# Shaping a nanobody against a bacterial VOC domain-containing protein

The nanobody covered a surface of a bacterial VOC domain-containing protein built mostly from strands, with adjoining loops and a short helical stretch near the C terminus. This surface mixed aromatic and aliphatic side chains with polar and charged ones.

Target sequence: MKQPIIGQFCWNELATNDVRKAKDFYAKVLGWEFKEIQSDDMTYTLIRSSDMECGGIWQIPTEQKEHIPPHWMAYILVHDVHETLEKAKKHGAAEVKGVTAAGDMGQFAIIMDPTGAHIAFWEPNNKAAK

Starting nanobody: DVQLVESGGGLVQPGGSLRLSCAASGFTSSISIMGWFRQAPGKEREFIGAISLRGGTTYYAVSEKGRFTISRDNSKNTLYLQMNSLRPEDTAVYYCAAGGWEVPGFGAELHYAYWGQGTLVTVSS

A model of the two together, with the target as the first chain:
């Protein structure tokens, strides 16, 4: 699979209240397979289709259940999520979620564009350890 | 110039332990994660676990949690996989891989642009 470049869609992620039911549904409808990955305080579900990862599934925290409806979220790769978020706001976007770290992987922000649609921006943490 | 060389594979009895090494060189500033994968004959390559080079956070396939431990020696630029309680189904070629966090999914193979040649582990009585 070709790696995404700046400005391209890079990931798709289902936020759901019931990961088990979602897995069962998409396995039956699309033949998707799944792998669970554990890091410290969370389990993440990878979606695999035809031997390729094509997205993820994430459990909506119980405390946020009443405020976040289940949804699919698209991610766009950006160079600097702070700069992209501020530029988006200057051009009429509403900030839905400010810049938020995703462990050691990188950081994201979520906006609502001027037409009312949600999208996430992703900045990987690619700084070399050495 | 990125090079990854696995070593430490071999024949081991069920219940035994083995430590694999991956010597790394030629890393660029874009390399931020290293991981271990394996491929058994006739099966798809599967993720075992990974370590973030910046914060040292480790990630494991749920199926492998508790038996396998990933660690890194920064001074030698070497990644290790400690495998305990080995079973015949652990027989596979084990690969070291490196890349960056290009997507937000944990464990995604898409992160890894660079791969070693592999080292064979055979678990047999």
């Amino acid at each position: 699979m070709k790696q995404p470049i700046i400005g391209q869609f890079c990931w798709n992620e289902l936020a759901t209240n019931d990961v088990r039911k979602a897995k069962d549904f998409y396995a039956k409808v699309l033949g998707w397979e799944f792998k669970e990955i554990q890091s410290d305080d969370m389990t993440y579900t990878l979606i695999r289709s035809s031997d390729m990862e094509c997205g993820g599934i994430w459990q909506i925290p119980t405390e946020q259940k009443e405020h976040i409806p289940p949804h699919w979220m698209a991610y766009i790769l950006v160079h600097d999520v702070h700069e992209t978020l501020e530029k988006a706001k200057k051009h009429g976007a509403a900030e839905v979620k400010g810049v938020t770290a995703a462990g050691d992987m990188g950081q994201f922000a979520i906006i609502m564009d001027p037409t009312g649609a949600h999208i996430a921006f992703w900045e990987p943490n690619n700084k070399a350890a050495k | 110039d990125v090079q990854l060389v696995e070593s430490g594979g071999g024949l081991v009895q069920p219940g035994g332990s083995l430590r694999l090494s991956c010597a790394a060189s030629g890393f660029t500033s874009s390399i931020s994660i290293m991981g271990w994968f394996r491929q058994a004959p006739g099966k798809e390559r599967e993720f075992i676990g990974a370590i973030s080079l910046r914060g040292g956070t480790t990630y494991y396939a749920v199926s492998e949690k508790g038996r396998f431990t990933i660690s890194r020696d920064n001074s030698k630029n070497t990644l290790y996989l400690q495998m305990n309680s080995l079973r015949p189904e652990d027989t596979a070629v084990y690969y070291c891989a490196a890349g960056g966090w290009e997507v937000p999914g944990f464990g995604a193979e898409l992160h890894y642009a660079y791969w070693g040649q592999g080292t064979l582990v055979t678990v047999s009585s």

Every structure and binding effect described here was predicted by computation, and none was measured. Residues are numbered sequentially along each chain, without an antibody numbering scheme.

In the starting model, the binder's CDR3 loop lay across target W11, Y44, Y75, M105 and W122. CDR2 met target D104, while the framework formed backbone hydrogen bonds with target E36 and Q38. Each step modified the baseline, meaning the best design up to that point.

## Step 1. Positions 28 and 107

T to V at position 28, together with G to L at position 107, was predicted to impair binding greatly. Binder T28 in CDR1 had no consistent partner, while G107 in CDR3 grazed target I37, L46 and E53. The variant could not be placed reliably on the target. Leucine may have crowded a space suited to glycine, although its effect was not separated from that of valine. The starting design remained the baseline.

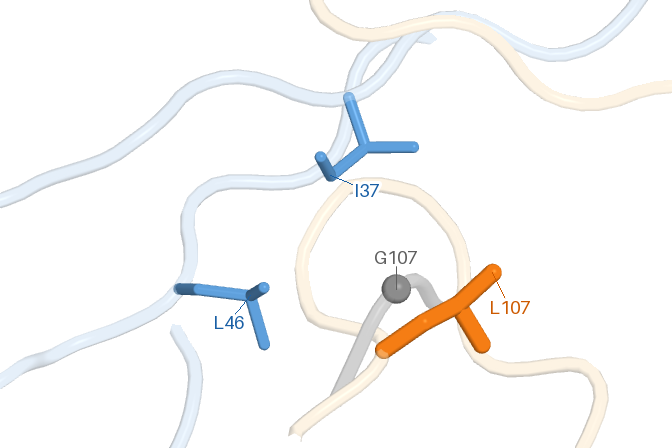
G to L at position 107 is overlaid on the earlier pose, with the old residue in gray, the new in orange and target I37 and L46 in blue. These views use one predicted model apiece and draw its polar contacts as dashes; the discussion ignores those that don't recur across predictions.

## Step 2. Position 109

With E to F at position 109, the modelled interaction got weaker. Binder E109 in CDR3 had hydrogen-bonded through its backbone to target E53, with the two negative charges close together. Phenylalanine removed one charge but left the binding geometry uncertain, so the contacts did not explain the loss. Glutamate was retained.

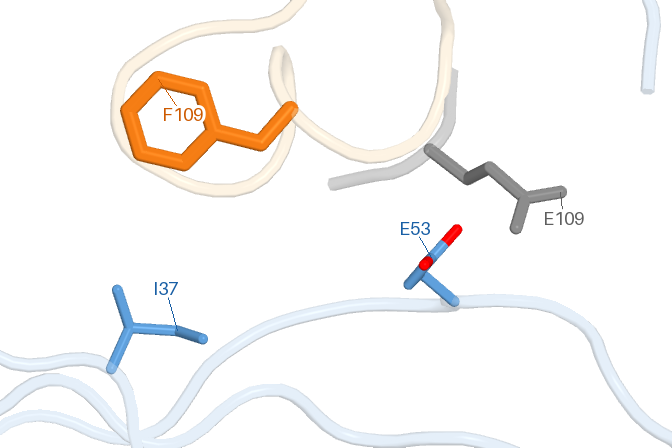
E to F at position 109 is overlaid on the earlier pose beside target I37 and E53.

## Step 3. Positions 106 and 108

F to P at position 106 and A to S at position 108 were together predicted to improve binding. Within CDR3, P106 kept phenylalanine's contacts with target I37, Y44 and M105, giving up M42. S108 rested against target W11 as alanine had, and added a hydrogen bond to target E53. Among the gains elsewhere, binder E46 formed a salt bridge with target K35.

A small hydroxyl suits a neighboring carboxylate, and proline may have stiffened the loop, but this step alone could not divide the credit. Both substitutions entered the baseline.

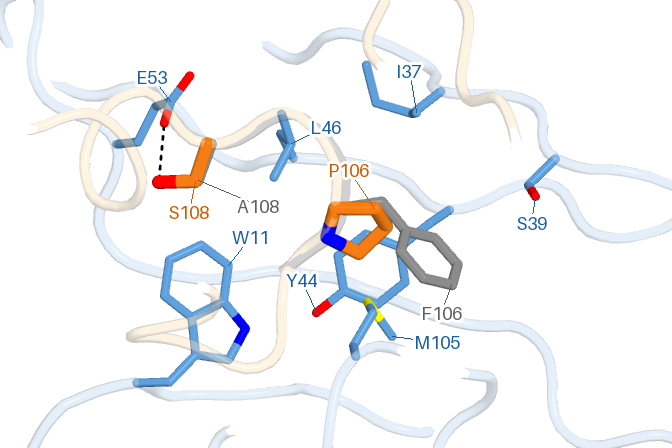
F to P at position 106 and A to S at position 108 appear among target W11, I37, Y44, E53 and M105.

## Step 4. Positions 106 and 108

Combining P to V at position 106 with S to R at position 108 was predicted to destabilize the complex severely. Proline had packed against target I37, Y44 and M105, and serine had bonded to target E53. No dependable pose emerged for their replacements. Arginine can pair with glutamate but may have been too long here, and valine lacks proline's backbone restraint. Neither was kept.

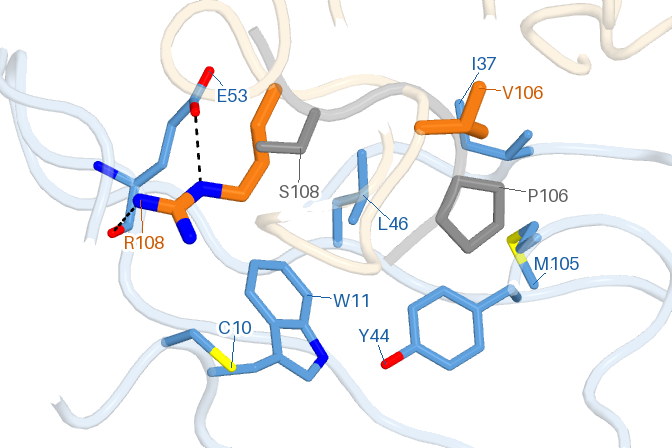
P to V at position 106 and S to R at position 108 are shown with target W11, I37, Y44 and E53.

## Step 5. Position 29

S to F at position 29 was expected to hurt binding badly. Binder S29 in CDR1 had lain against target A128 in the terminal helical stretch, and the variant had no trustworthy placement. A bulky aromatic ring may have been hard to accommodate there. The baseline stood.

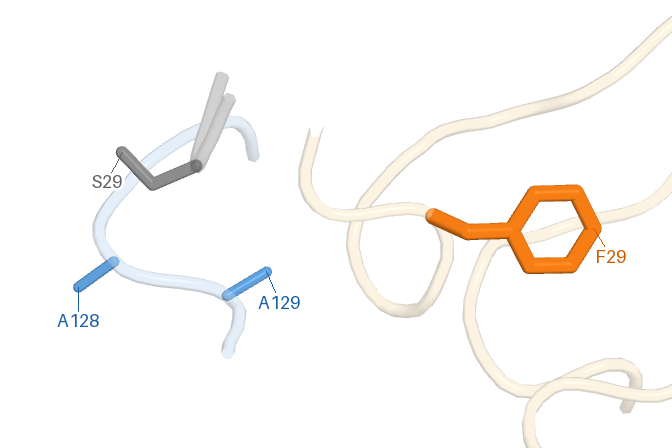
S to F at position 29 is overlaid on the earlier pose near target A128 and A129.

## Step 6. Positions 105 and 110

The modelled interaction got much weaker after G to D at position 105 and L to M at position 110, both in CDR3. Glycine had only brushed target W11, Y44 and L46, whereas aspartate pressed against W11 and L46. Methionine kept leucine's contact with target M1 but lost the W11 contact and the backbone hydrogen bond to target Q3. The salt bridge to target K35 and packing on target Y75 also disappeared.

Placing a charge among hydrophobic groups probably carried a cost, though the losses at position 110 could also have been responsible. The pair was discarded.

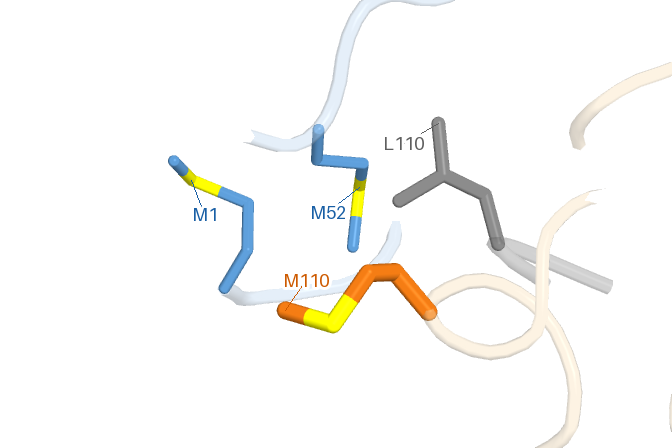
L to M at position 110 is shown near target M1 and M52, with the old binder overlaid on the new pose.

## Step 7. Position 108

S to A at position 108 was predicted to impair binding sharply. This reversal removed the hydroxyl that had bonded to target E53, and the model no longer settled on a reliable pose. It isolated the value of serine when P106 was present, probably through that hydrogen bond. Serine stayed.

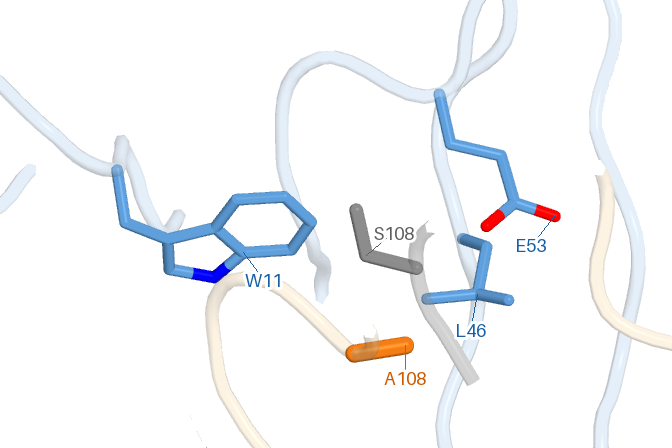
S to A at position 108 appears beside target W11, L46 and E53.

## Step 8. Positions 54 and 105

R to E at position 54, paired with G to A at position 105, was predicted to stabilize the complex. In CDR2, arginine's packing on target N125 gave way to a faint contact between glutamate and target K127. In CDR3, alanine packed against target W11 and Y44, which glycine had scarcely reached.

A methyl group may have filled a small hydrophobic gap, and glutamate may have suited the nearby lysine, but neither substitution was tested alone. Both joined the baseline, despite losses that included a hydrogen bond from binder S32 to target N126.

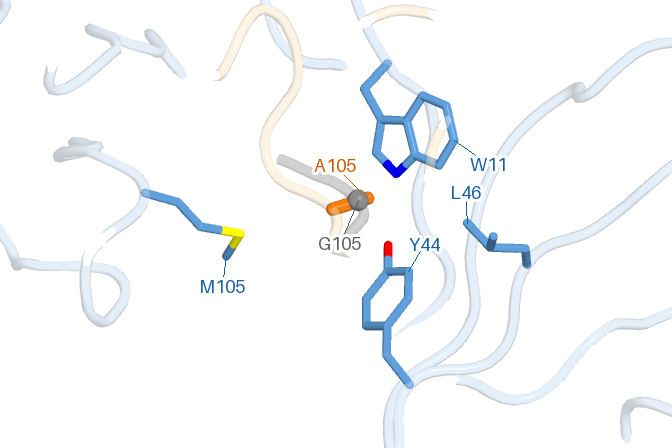
G to A at position 105 is shown among target W11, Y44, L46 and M105.

## Step 9. Positions 28 and 104

T to Q at position 28 with P to I at position 104 was expected to hurt binding greatly. Binder T28 had no lasting target contact, but P104 in CDR3 had nestled among target W11, Y75 and W122. The variant's pose was unresolved. Proline rings pack well against aromatic faces, which made position 104 the likelier cause, although this was unproven. Both substitutions were dropped.

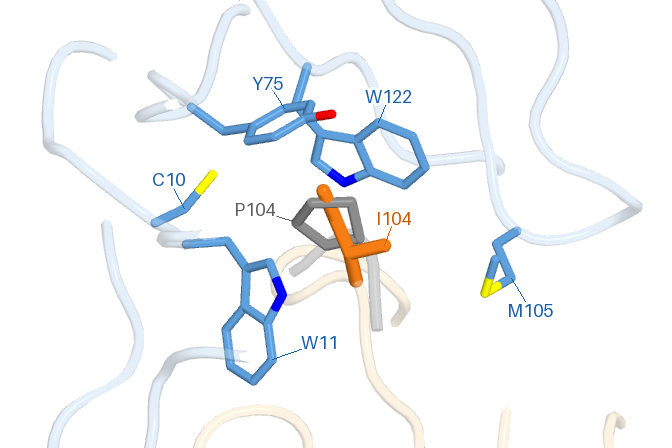
P to I at position 104 appears with target W11, Y75 and W122.

## Step 10. Position 27

F to M at position 27 left predicted binding about the same. This CDR1 residue went from grazing target K130 to having no regular partner, suggesting that the contact had contributed little. The baseline kept phenylalanine.

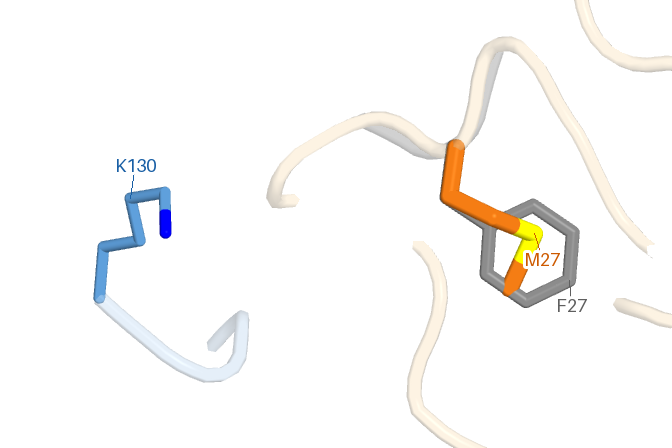
F to M at position 27 is shown near target K130.

## Step 11. Position 29

S to P at position 29 made little difference to the modelled interaction. Serine had lightly touched target N126, K127 and A128, whereas proline formed a hydrogen bond between its backbone and that of A128. An extra bond at the interface rim may merely have replaced one to water. Proline was not carried forward.

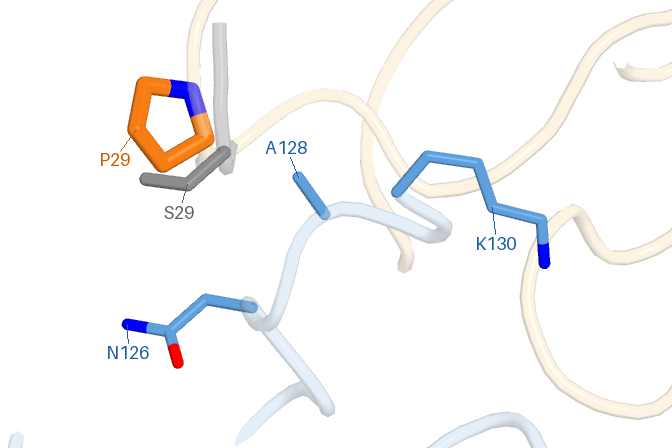
S to P at position 29 appears beside target N126, A128 and K130.

## Step 12. Positions 54 and 103

E to G at position 54 and V to G at position 103 were jointly predicted to impair binding. Position 54 exchanged a marginal contact with target K127 for one with target D104. In CDR3, valine had packed against target C10 and W11, but glycine only skimmed C10 and W122. Lost packing and greater flexibility probably outweighed a new backbone hydrogen bond from binder G55 to target D104. The baseline was unchanged.

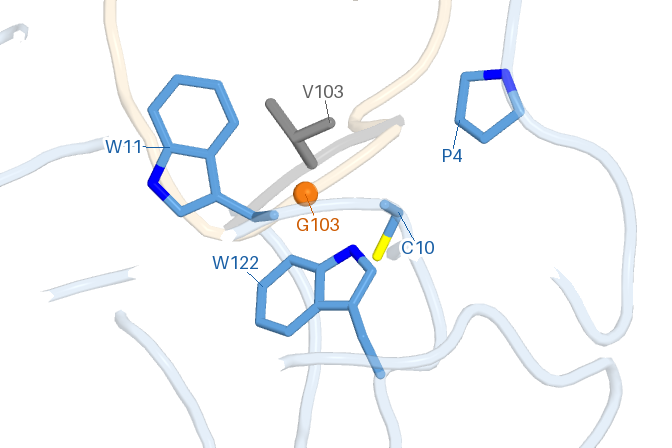
V to G at position 103 is shown with target P4, C10, W11 and W122.

## Step 13. Position 108

S to K at position 108 made the modelled interaction much weaker. Lysine packed against target W11 and E53, replacing serine's hydrogen bond with one to the E53 backbone. Although some contacts appeared elsewhere, binder V103, P104 and P106 lost their packing on target C10, Y75 and Y44, respectively. The longer side chain apparently displaced the loop despite its complementary charge, and it was rejected.

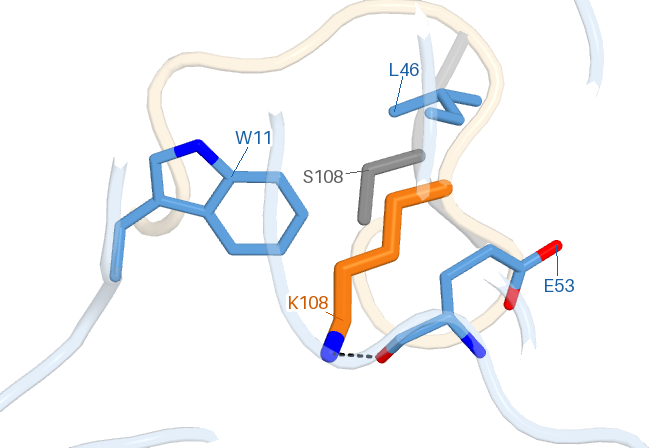
S to K at position 108 appears among target W11, L46 and E53.

## Step 14. Positions 103 and 110

V to P at position 103 with L to E at position 110 was predicted to destabilize the complex greatly. Both original CDR3 residues had packed on target W11, with valine also meeting target C10 and leucine's backbone bonding to target Q3. The variant could not be positioned with confidence. Proline may have distorted the loop, or glutamate may have been a poor partner for tryptophan. Neither was adopted.

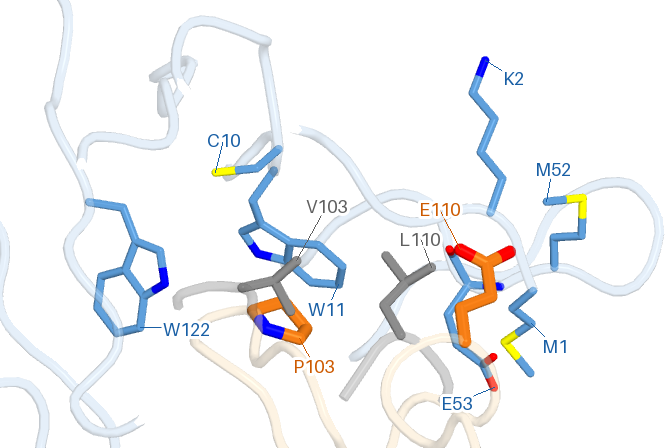
V to P at position 103 and L to E at position 110 are shown with target M1, C10, W11 and E53.

## Step 15. Position 102

E to L at position 102 was expected to help binding. In CDR3, glutamate had packed against target P4, and leucine reached both P4 and Q3. A nonpolar side chain plausibly matched the proline ring better and cost less to remove from water. Leucine entered the baseline.

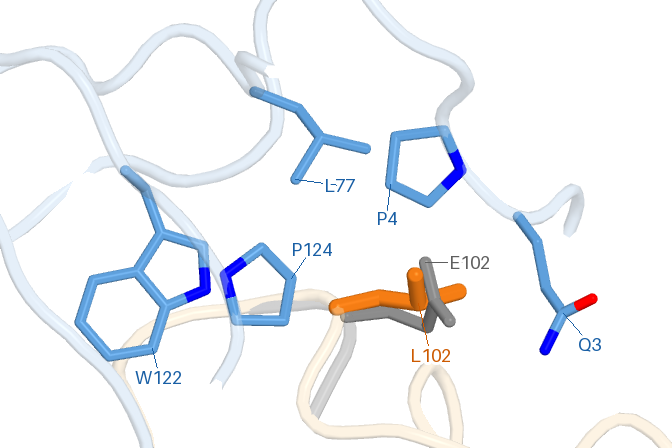
E to L at position 102 appears with target Q3, P4, L77 and W122.

## The resulting design

The best design came from step 15 and was predicted to bind far better than the starting nanobody. It carried R to E at position 54, E to L at position 102, G to A at position 105, F to P at position 106 and A to S at position 108.

Final nanobody: DVQLVESGGGLVQPGGSLRLSCAASGFTSSISIMGWFRQAPGKEREFIGAISLEGGTTYYAVSEKGRFTISRDNSKNTLYLQMNSLRPEDTAVYYCAAGGWLVPAPGSELHYAYWGQGTLVTVSS

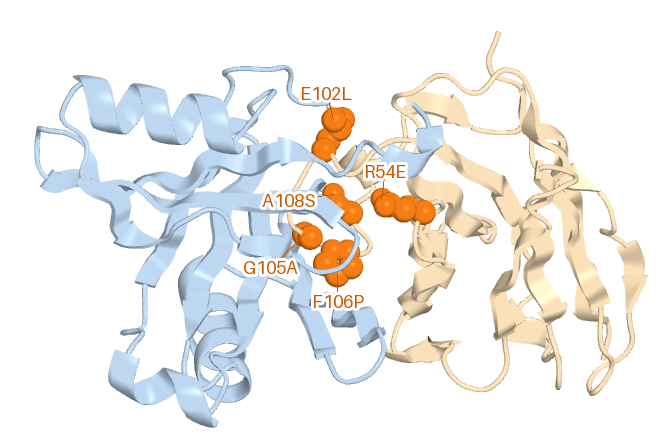
The final complex is shown with the target in pale blue, the binder in pale orange and the substituted side chains as orange spheres.

## What this target wants from a binder

The predictions favored a largely nonpolar CDR3 fitted closely around target W11 and its neighbors. Binder W101 covered target M105, L102 met the target's N-terminal loop, and V103, P104 and L110 all packed on W11. Compact residues suited the middle of the loop: alanine at 105 and proline at 106, each introduced as part of a pair, and serine at 108, bonded to target E53. Single substitutions gave the clearest support for L102 and S108.

Outside CDR3, binder E54 and T57 hydrogen-bonded to target N125 and D104 in the final model. Framework Y60 and V62 paired with the target backbone, and binder E44 formed a salt bridge with target R48, though these framework positions were never varied.

The predictions argued against phenylalanine at 29 or 109, and against removing the hydroxyl or installing a long basic side chain at 108. Paired substitutions suggested, less certainly, avoiding acidic residues at 105 and 110, bulk at 107, and replacement of V103 or P104. Near target E53, a small hydrogen-bond donor was favored over a larger residue of opposite charge.